# Reading a minibinder interface on a NifU family protein

A tyrosine on an exposed strand is the landmark of this site, with a glutamate nearby and a helical surface alongside. The target is a SUF system NifU family Fe-S cluster assembly protein from Verrucomicrobiota, possibly just one domain of it.

Target sequence: MMDELAELYQSILLEHNKNPHNKKKIQCVSCSAEGYNATCGDEINVDLELDNDVIKDIGFTGQGCAISQASGSLMTLFVQGKPKQEAAELANKVIGMLAGDAPIDPAQWGDLAALGGVRQFPARIKCATLAWHALLSALKQ

The starting minibinder, 69 residues long: DLFERRLFRNAEFISAEGIRRKKEIIRLFNDFLKREKEDAFFVSVEKDGTLRVTVYYRGREFIFDFPLQ

Predicted structure:
């Protein structure tokens, strides 16, 4: 049971790394931010198109470990089309989930639960949160 | 000029010199945090051309603003 769940989560992360959602430049950029992980060298850029405070389009670019790239892909999938305040609330919840030790309910988190395995590896937590922090920085503009 | 426009559309209002300055600042923060064995940092260009660097260092948030123009 736990081995099967872990295999599913690994599969989700591999798929998002291999075929990332919204890894692209977008045409109309309302706000943007970059994230850098000094220890492992991960880099991500997040561009947003906002229309009446809704994320009309989102793209990320950059390079890094499989975890950071998969997290970027998941981030864009879960926030596209949302009001910017909802996206920020989700980002804070994801960052809190990854930094905490509370049980991660798949029914609550969906595919975002796949990122939860990084909690066992403190160095990987920063890889998983990079895209979400960059999103928050872009939204504060 | 065309390359700069493609790279820094709409969200960044900085000159070629500003782009070089931004890269230098990013390099300095990257080197500093690597030596401290510390966390990530985040960079945005504000509408007035200010480069904002946000650092989470030892559990605290620090914000540094650098004019690029």
């Amino acid at each position: 049971m736990m081995d099967e769940l872990a295999e599913l989560y690994q599969s989700i992360l591999l798929e998002h790394n291999k075929n990332p959602h919204n890894k692209k430049k977008i045409q109309c950029v309302s706000c943007s931010a970059e994230g850098y992980n000094a220890t492992c060298g991960d880099e991500i850029n997040v561009d947003l198109e906002l229309d009446n405070d809704v994320i009309k389009d989102i793209g990320f670019t950059g390079q890094g470990c499989a975890i950071s790239q998969a997290s970027g892909s998941l981030m864009t999938l879960f926030v596209q089309g949302k009001p910017k305040q909802e996206a920020a609330e989700l980002a804070n919840k994801v960052i809190g989930m990854l930094a905490g030790d509370a049980p991660i309910d798949p029914a609550q988190w969906g595919d975002l639960a796949a990122l939860g395995g990084v909690r066992q590896f403190p160095a990987r937590i920063k890889c998983a949160t990079l895209a979400w922090h960059a999103l928050l920085s872009a939204l504060k503009q | 000029d065309l390359f700069e426009r493609r790279l820094f559309r709409n969200a960044e209002f900085i000159s070629a010199e500003g782009i070089r300055r931004k890269k230098e600042i990013i390099r300095l923060f990257n080197d500093f945090l690597k030596r401290e064995k510390e966390d990530a940092f985040f960079v945005s260009v504000e509408k007035d051309g200010t480069l904002r660097v946000t650092v989470y260092y030892r559990g605290r948030e620090f914000i540094f603003d650098f004019p690029l123009q």

None of these binders has been made or assayed, so every structure and binding outcome is a prediction. Each design is built from the best one so far, called the reference, and compared with it.

In the starting model, the binder's first strand pairs with the target strand carrying Glu34 and Tyr36. The binder's second helix lies against target Tyr36 and Ala38, and its Phe42 reaches the helical surface at Leu130, His133 and Ala134.

## The helices and the paired strand

Should N30I+K34G be considered a predicted downgrade from the starting reference?

Result: No, essentially a lateral move. In the binder's second helix, Asn30 rests on target Ala38, whereas Ile30 only grazes Tyr36 and Ala38. Binder position 34 hardly meets Ala38 as either lysine or glycine. The reference stays.

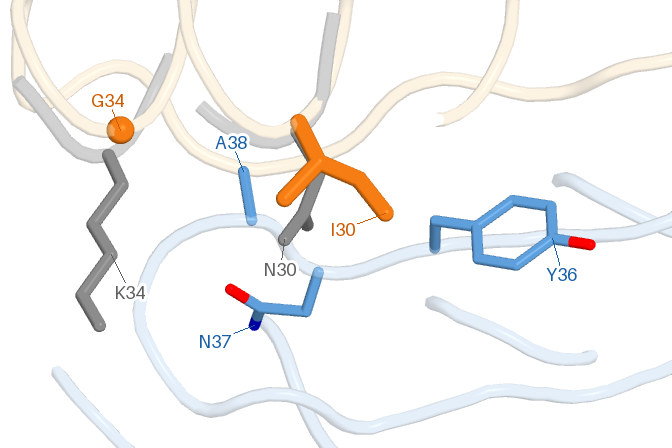
N30I+K34G near target Tyr36, Asn37 and Ala38, with old side chains in gray, new ones in orange and target residues in blue. Here and below, any dashes link polar atoms that lie close in one sampled model; the text follows the consensus of the predictions, so the two can differ.

Does V43K weaken predicted binding?

Result: Yes, severely, and no reliable pose emerges. Binder Val43 shares a backbone hydrogen bond with target Glu34 and lies against Tyr36. A long, charged lysine probably fits poorly where a compact, strand-favoring side chain sat.

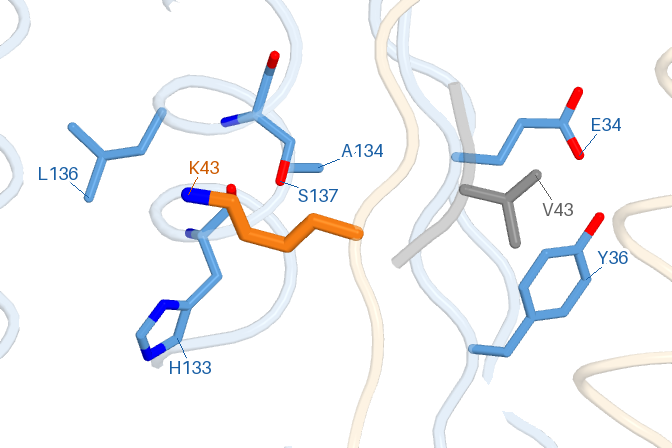
V43K laid onto the earlier pose, with target Glu34, Tyr36, His133, Ala134, Leu136 and Ser137.

Does modelled binding survive N30M+K34R intact?

Result: Yes, intact but no better. Binder Met30 adds target Tyr36 to the Ala38 contact that asparagine makes, and Arg34 hydrogen-bonds to the Ala38 backbone, which lysine only skims. Extra contacts do not guarantee a gain, and the pair is not kept.

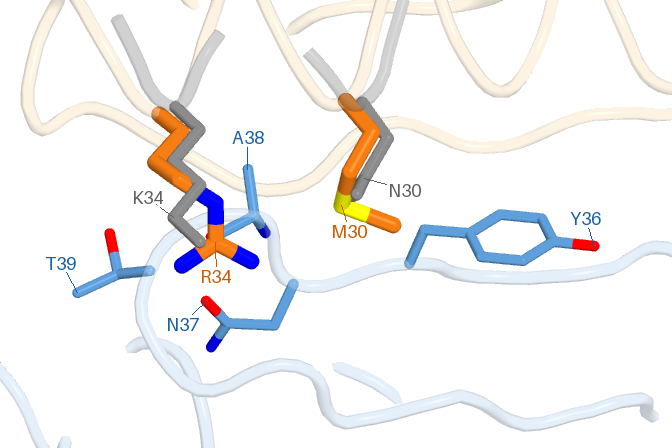
N30M+K34R beside target Tyr36, Asn37, Ala38 and Thr39.

Should we expect the N10D variant to bind worse than the reference?

Result: No, about the same. In the binder's first helix, Asn10 brushes target Val29, while Asp10 sits near the like charge of Glu34. Binder Leu2, Arg5 and Arg6 gain contacts with target Thr61, Lys25 and Glu34, respectively, perhaps offsetting the repulsion. The reference is unchanged.

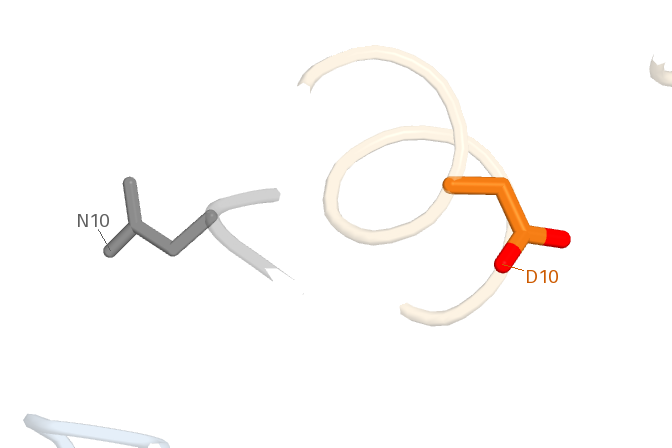
N10D with the old binder laid onto the new pose and no target residue close enough to draw.

## The loop before the strand and its neighbors

Is D1N+A40M predicted to be a downgrade?

Result: No, an upgrade, and it becomes the reference. Binder position 1 has no lasting target contact either way. In the loop, Ala40 only skims target Tyr36, Asn37 and Leu130, whereas Met40 settles against Asn37, Lys126 and Leu130. Binder Glu38 loses its backbone hydrogen bond to target Thr39. Methionine filling that space is a plausible explanation, but neither change is tried alone.

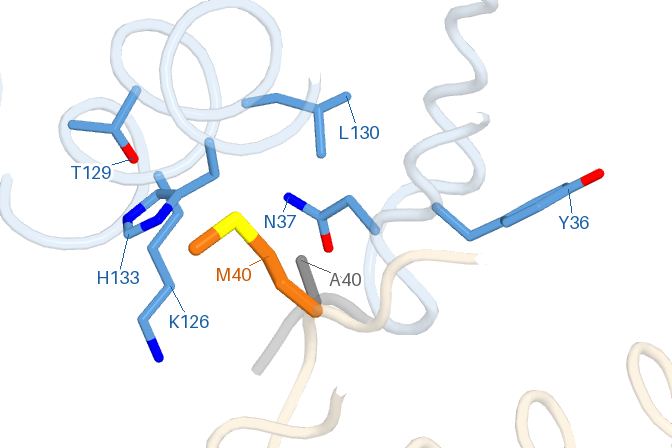
A40M among target Tyr36, Asn37, Lys126, Thr129, Leu130 and His133.

Does K34P weaken binding in the model?

Result: Yes, it does. Binder Pro34 makes firmer contact with target Ala38 than lysine does, so contacts do not explain the decline. Proline lacks a backbone NH and may distort the end of the second helix.

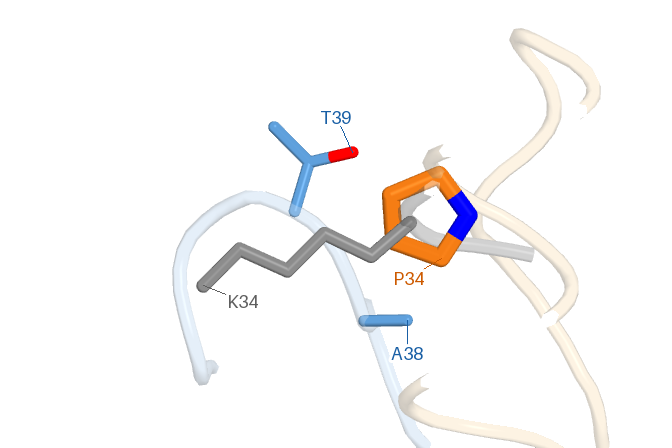
K34P next to target Ala38 and Thr39.

Does predicted binding come through F41L intact?

Result: No, it weakens. Like Phe41, binder Leu41 pairs its backbone with target Tyr36 and leans on that residue. However, binder Val43 trades its Tyr36 contact for one with Glu34, and Met40 leaves target Asn37. The broad aromatic ring may support the surrounding packing better than leucine can.

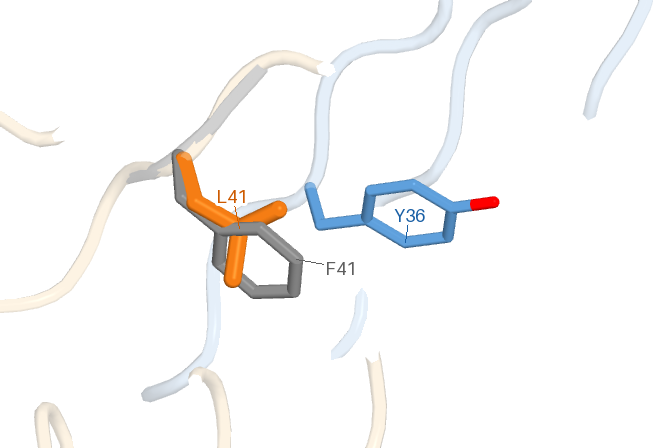
F41L against target Tyr36.

In deciding what to keep, should we expect N30L to bind worse?

Result: Yes, worse than the reference. Binder Leu30 loses asparagine's contact with target Ala38. Binder Ile26 and Val43 come off Tyr36, and the salt bridge from binder Lys22 to target Glu34 breaks. New contacts from binder Lys34 to Tyr36 and Met40 to His133 do not compensate. Isoleucine and methionine are tolerated here in earlier pairs, so leucine's shape is a likelier culprit than its hydrophobicity.

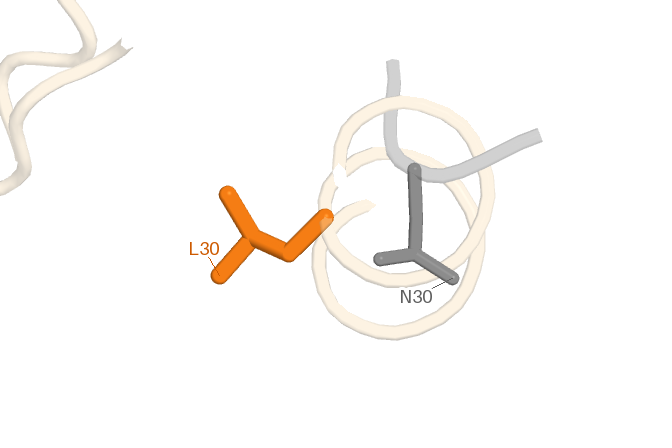
N30L with the old binder laid onto the new pose and no target residue within drawing range.

Should D39F+E61G count as a predicted downgrade?

Result: Yes, a downgrade. Salt bridges from binder Asp39 to target Lys126 and from Glu61, in the third strand, to Lys140 both disappear. Phe39 keeps the backbone bond to target Ala38 and rests against it. The pose shifts: binder Arg6 and Arg9 pair with target Glu34, while Lys22, Ile26 and Asn30 of the second helix lose their partners. Removing either acid could contribute.

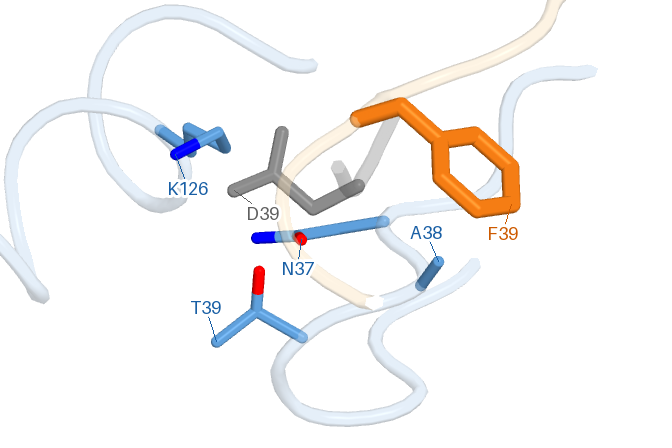
D39F with target Asn37, Ala38, Thr39 and Lys126.

## Along the first strand

Does S44V weaken predicted binding?

Result: No, it strengthens it greatly, and this design becomes the reference. Binder Ser44 touches target Ala33 and hydrogen-bonds to Gln141. Val44 instead pairs its backbone with target Glu34 and lies against it.

The pose shifts as the strand slips by one residue. Binder positions 42 and 44 now pair with target Tyr36 and Glu34, the roles formerly held by 41 and 43. Since side chains alternate faces along a strand, Phe41 turns toward target Asn37 and Lys126, and binder Lys34 also settles on Ala38. Binder Asp39 loses its Ala38 backbone bond and its packing on Lys126, though the salt bridge remains, and Met40 loosens from Asn37. Valine's branched shape suits strands and plausibly favors this new register.

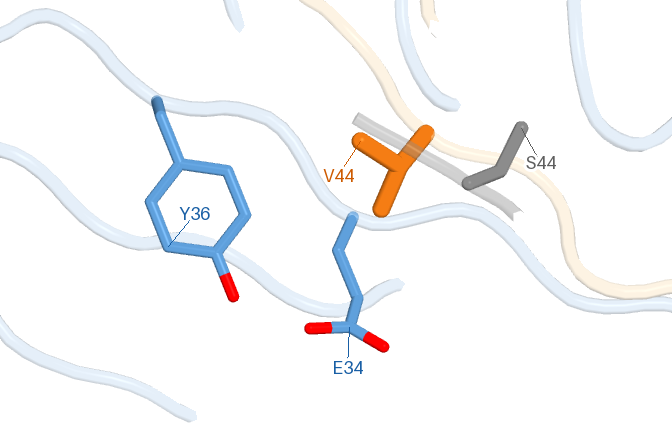
S44V with the old binder laid onto the new pose, beside target Glu34 and Tyr36.

Does modelled binding survive F42M intact?

Result: No, it weakens. Binder Met42 keeps both the backbone pairing and the side-chain contact that Phe42 now has with target Tyr36. The contacts alone do not explain the loss, but a flat, rigid ring may suit the tyrosine better than a flexible chain.

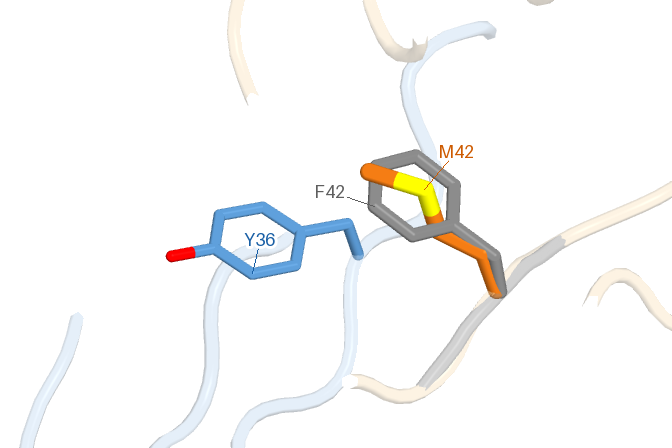
F42M against target Tyr36.

## The charged flanks and the core

Is the K22Y variant expected to bind worse than the reference?

Result: Yes, far worse, with no dependable pose. Binder Lys22, in the second helix, forms a salt bridge with target Glu34. Tyrosine cannot supply that charge and adds a bulky ring, so an electrostatic anchor is probably lost.

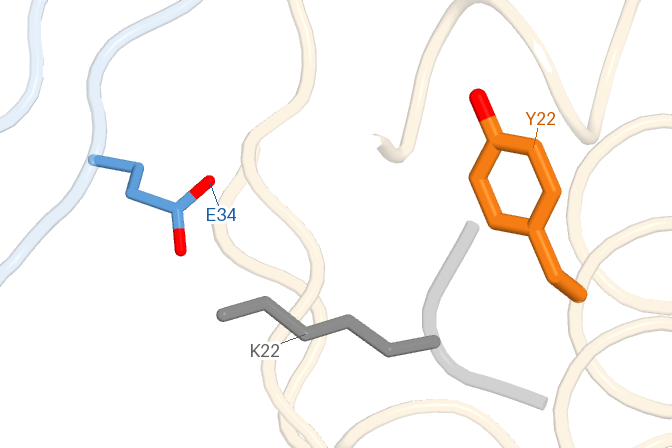
K22Y laid onto the earlier pose, near target Glu34.

Is K34M+D39Q a predicted step down?

Result: Yes, a steep one, and the binder cannot be placed with confidence. In the reference, binder Lys34 rests on target Ala38 and Asp39 pairs with Lys126. Neutral glutamine cannot form that salt bridge, a likely cost, although the methionine may share the blame.

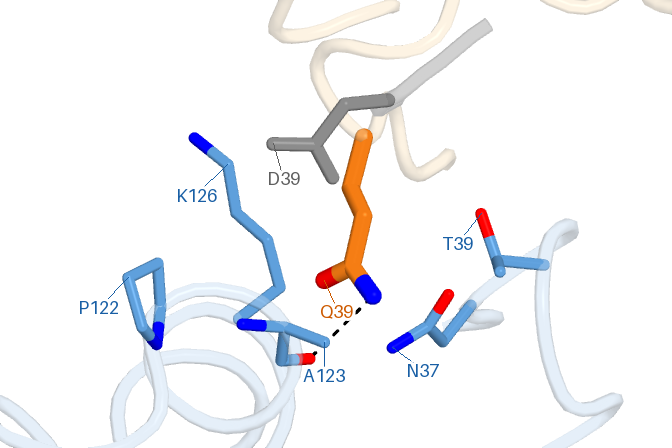
D39Q with target Asn37, Thr39, Pro122, Ala123 and Lys126.

Does N30S+V44Y weaken binding in the model?

Result: Yes, sharply, and the binder takes a different pose. Binder position 30 is marginal either way, with serine just brushing target Ala38. Tyr44 gives up valine's backbone pairing and packing with target Glu34 and touches Gln141 instead. The ring may be too large for this register, though it is not tried alone.

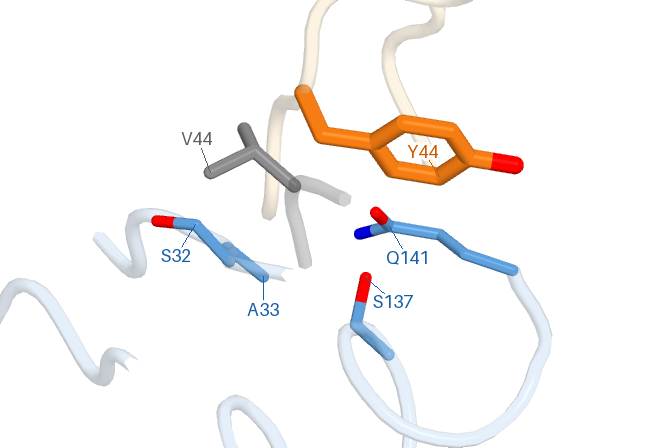
V44Y with the old binder laid onto the new pose, near target Ser32, Ala33, Ser137 and Gln141.

Does predicted binding survive I26V+F41T?

Result: No, it weakens greatly. Binder Val26 still lies on target Tyr36, as isoleucine does. Phe41 spans target Asn37, Lys126, Leu130 and His133, whereas Thr41 only hydrogen-bonds to Asn37 and touches His133. A new backbone bond from binder Met40 to target Ala38 and a salt bridge from Glu61 to Lys140 do not rescue the design. An underfilled pocket is the likely cause, but the shorter residue 26 may contribute.

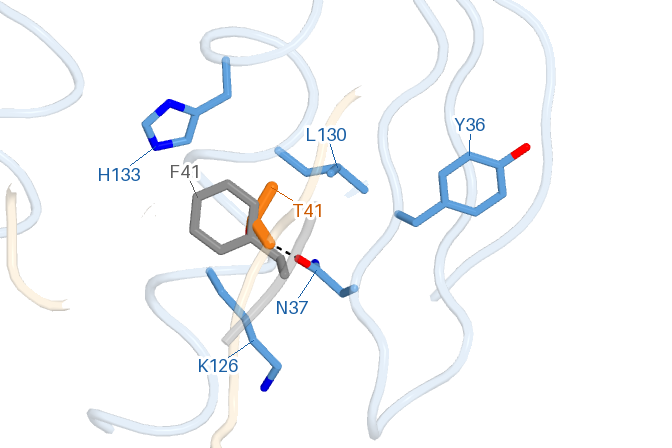
F41T among target Tyr36, Asn37, Lys126, Leu130 and His133.

Should we expect D39P+E61L to bind worse than the reference?

Result: Yes, far worse, and no trustworthy pose is found. Binder Glu61 hardly reaches target Lys140 in this reference, while Asp39 holds its salt bridge to Lys126. Proline removes that charge and constrains the loop. Every replacement of Asp39 fares poorly, which suggests the acid matters, though each comes with another change.

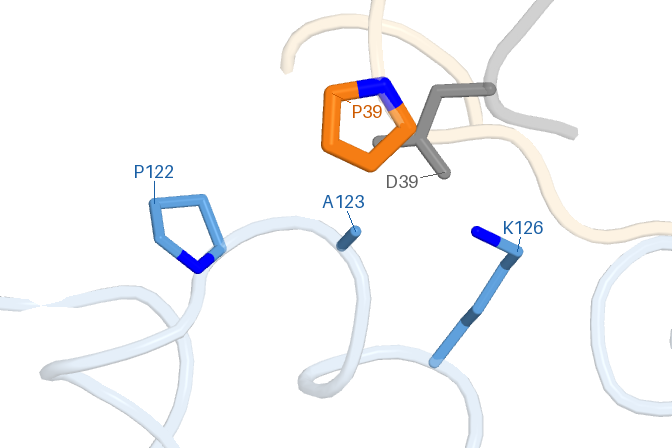
D39P laid onto the earlier pose, with target Pro122, Ala123 and Lys126.

## The rim of the interface

Should Y56F be considered a predicted downgrade?

Result: No, essentially a lateral move. Binder residue 56, in the second strand, rests on target His133 as either tyrosine or phenylalanine. The hydroxyl appears dispensable, and the reference keeps its tyrosine.

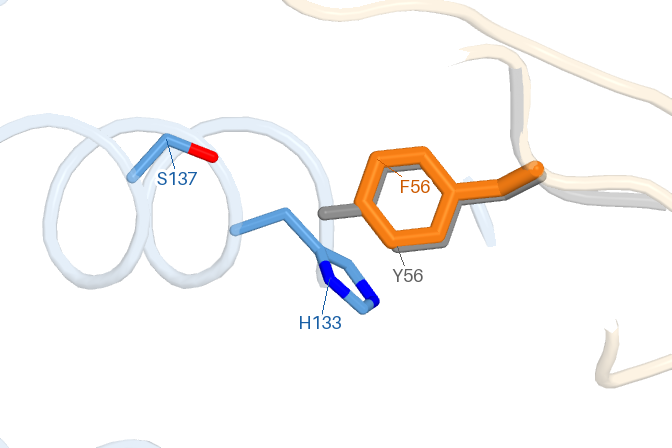
Y56F beside target His133 and Ser137.

Does L33M+M40A weaken predicted binding?

Result: No, it strengthens it, giving a new reference. Binder residue 33, in the second helix, only grazes target Ala38 before and after, and residue 40 likewise only skims Asn37 and Lys126. The contacts do not explain the gain, and neither change can take sole credit. Since the strand slipped, Phe41 fills the space Met40 once held, which may be why alanine now suffices.

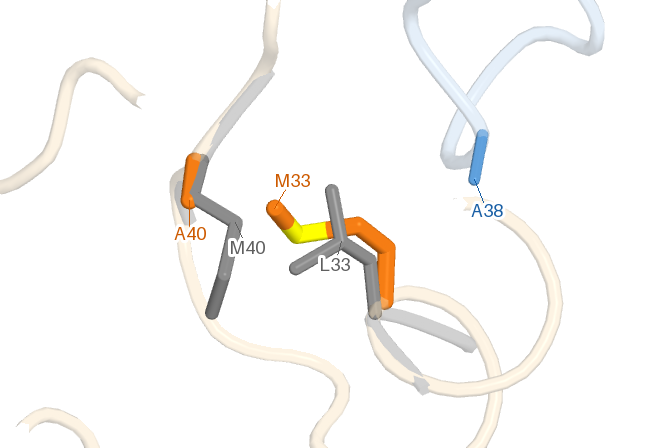
L33M+M40A near target Ala38.

Does modelled binding survive N30V+Y56F intact?

Result: Yes, intact, with no clear gain. Binder Val30 brushes target Tyr36 and Ala38 just as asparagine does, and Phe56 keeps the ring contact with His133. The pair is not carried forward.

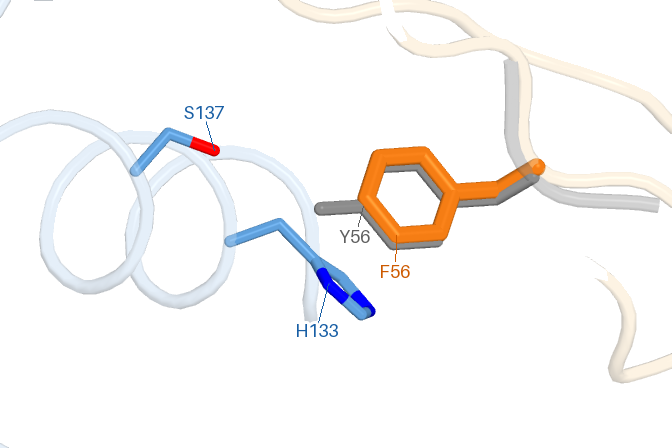
Y56F with target His133 and Ser137.

## What this target wants

The best design is the one produced by L33M+M40A. It differs from the start by D1N+L33M+S44V, with position 40 back at alanine. It is predicted to bind far better than the start, with a confidently modelled interface.

Final sequence: NLFERRLFRNAEFISAEGIRRKKEIIRLFNDFMKREKEDAFFVVVEKDGTLRVTVYYRGREFIFDFPLQ

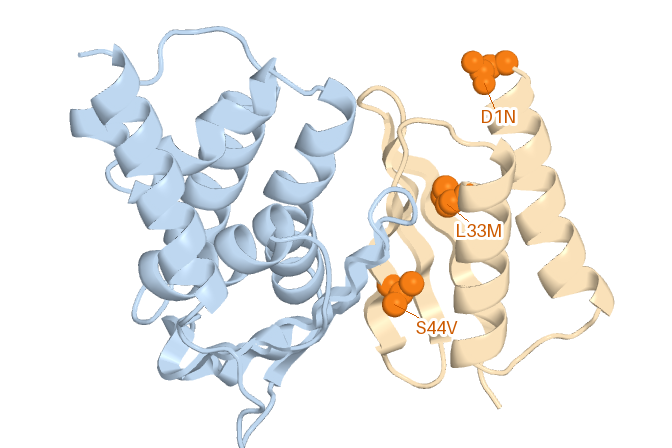
The whole final complex, with the target in pale blue, the binder in pale orange and side chains that differ from the start as orange spheres.

The predictions favor a binder strand paired with the target's exposed strand, with aromatic Phe42 on target Tyr36 and compact, branched Val44 on Glu34. On the strand's other face, they favor a large hydrophobic residue, Phe41, among target Asn37, Lys126, Leu130 and His133. Small hydrophobic side chains continue that face, with binder Val43 on target His133 and Ala134, and Val45 on Ala33, Ser137 and Gln141.

Around this core, the models favor complementary charges: binder Lys22 for target Glu34 and, less certainly, binder Asp39 for target Lys126. Binder Ile26 covers Tyr36, and either tyrosine or phenylalanine at binder position 56 suits His133. Binder position 30 accepts several side chains, though leucine fares poorly.

The predictions argue against removing those charges, replacing either strand phenylalanine with a nonaromatic residue, and putting lysine at binder position 43, proline at 34 or, probably, a bulky ring at 44. Some of these lessons come from the earlier register, so check which way a side chain faces before applying them.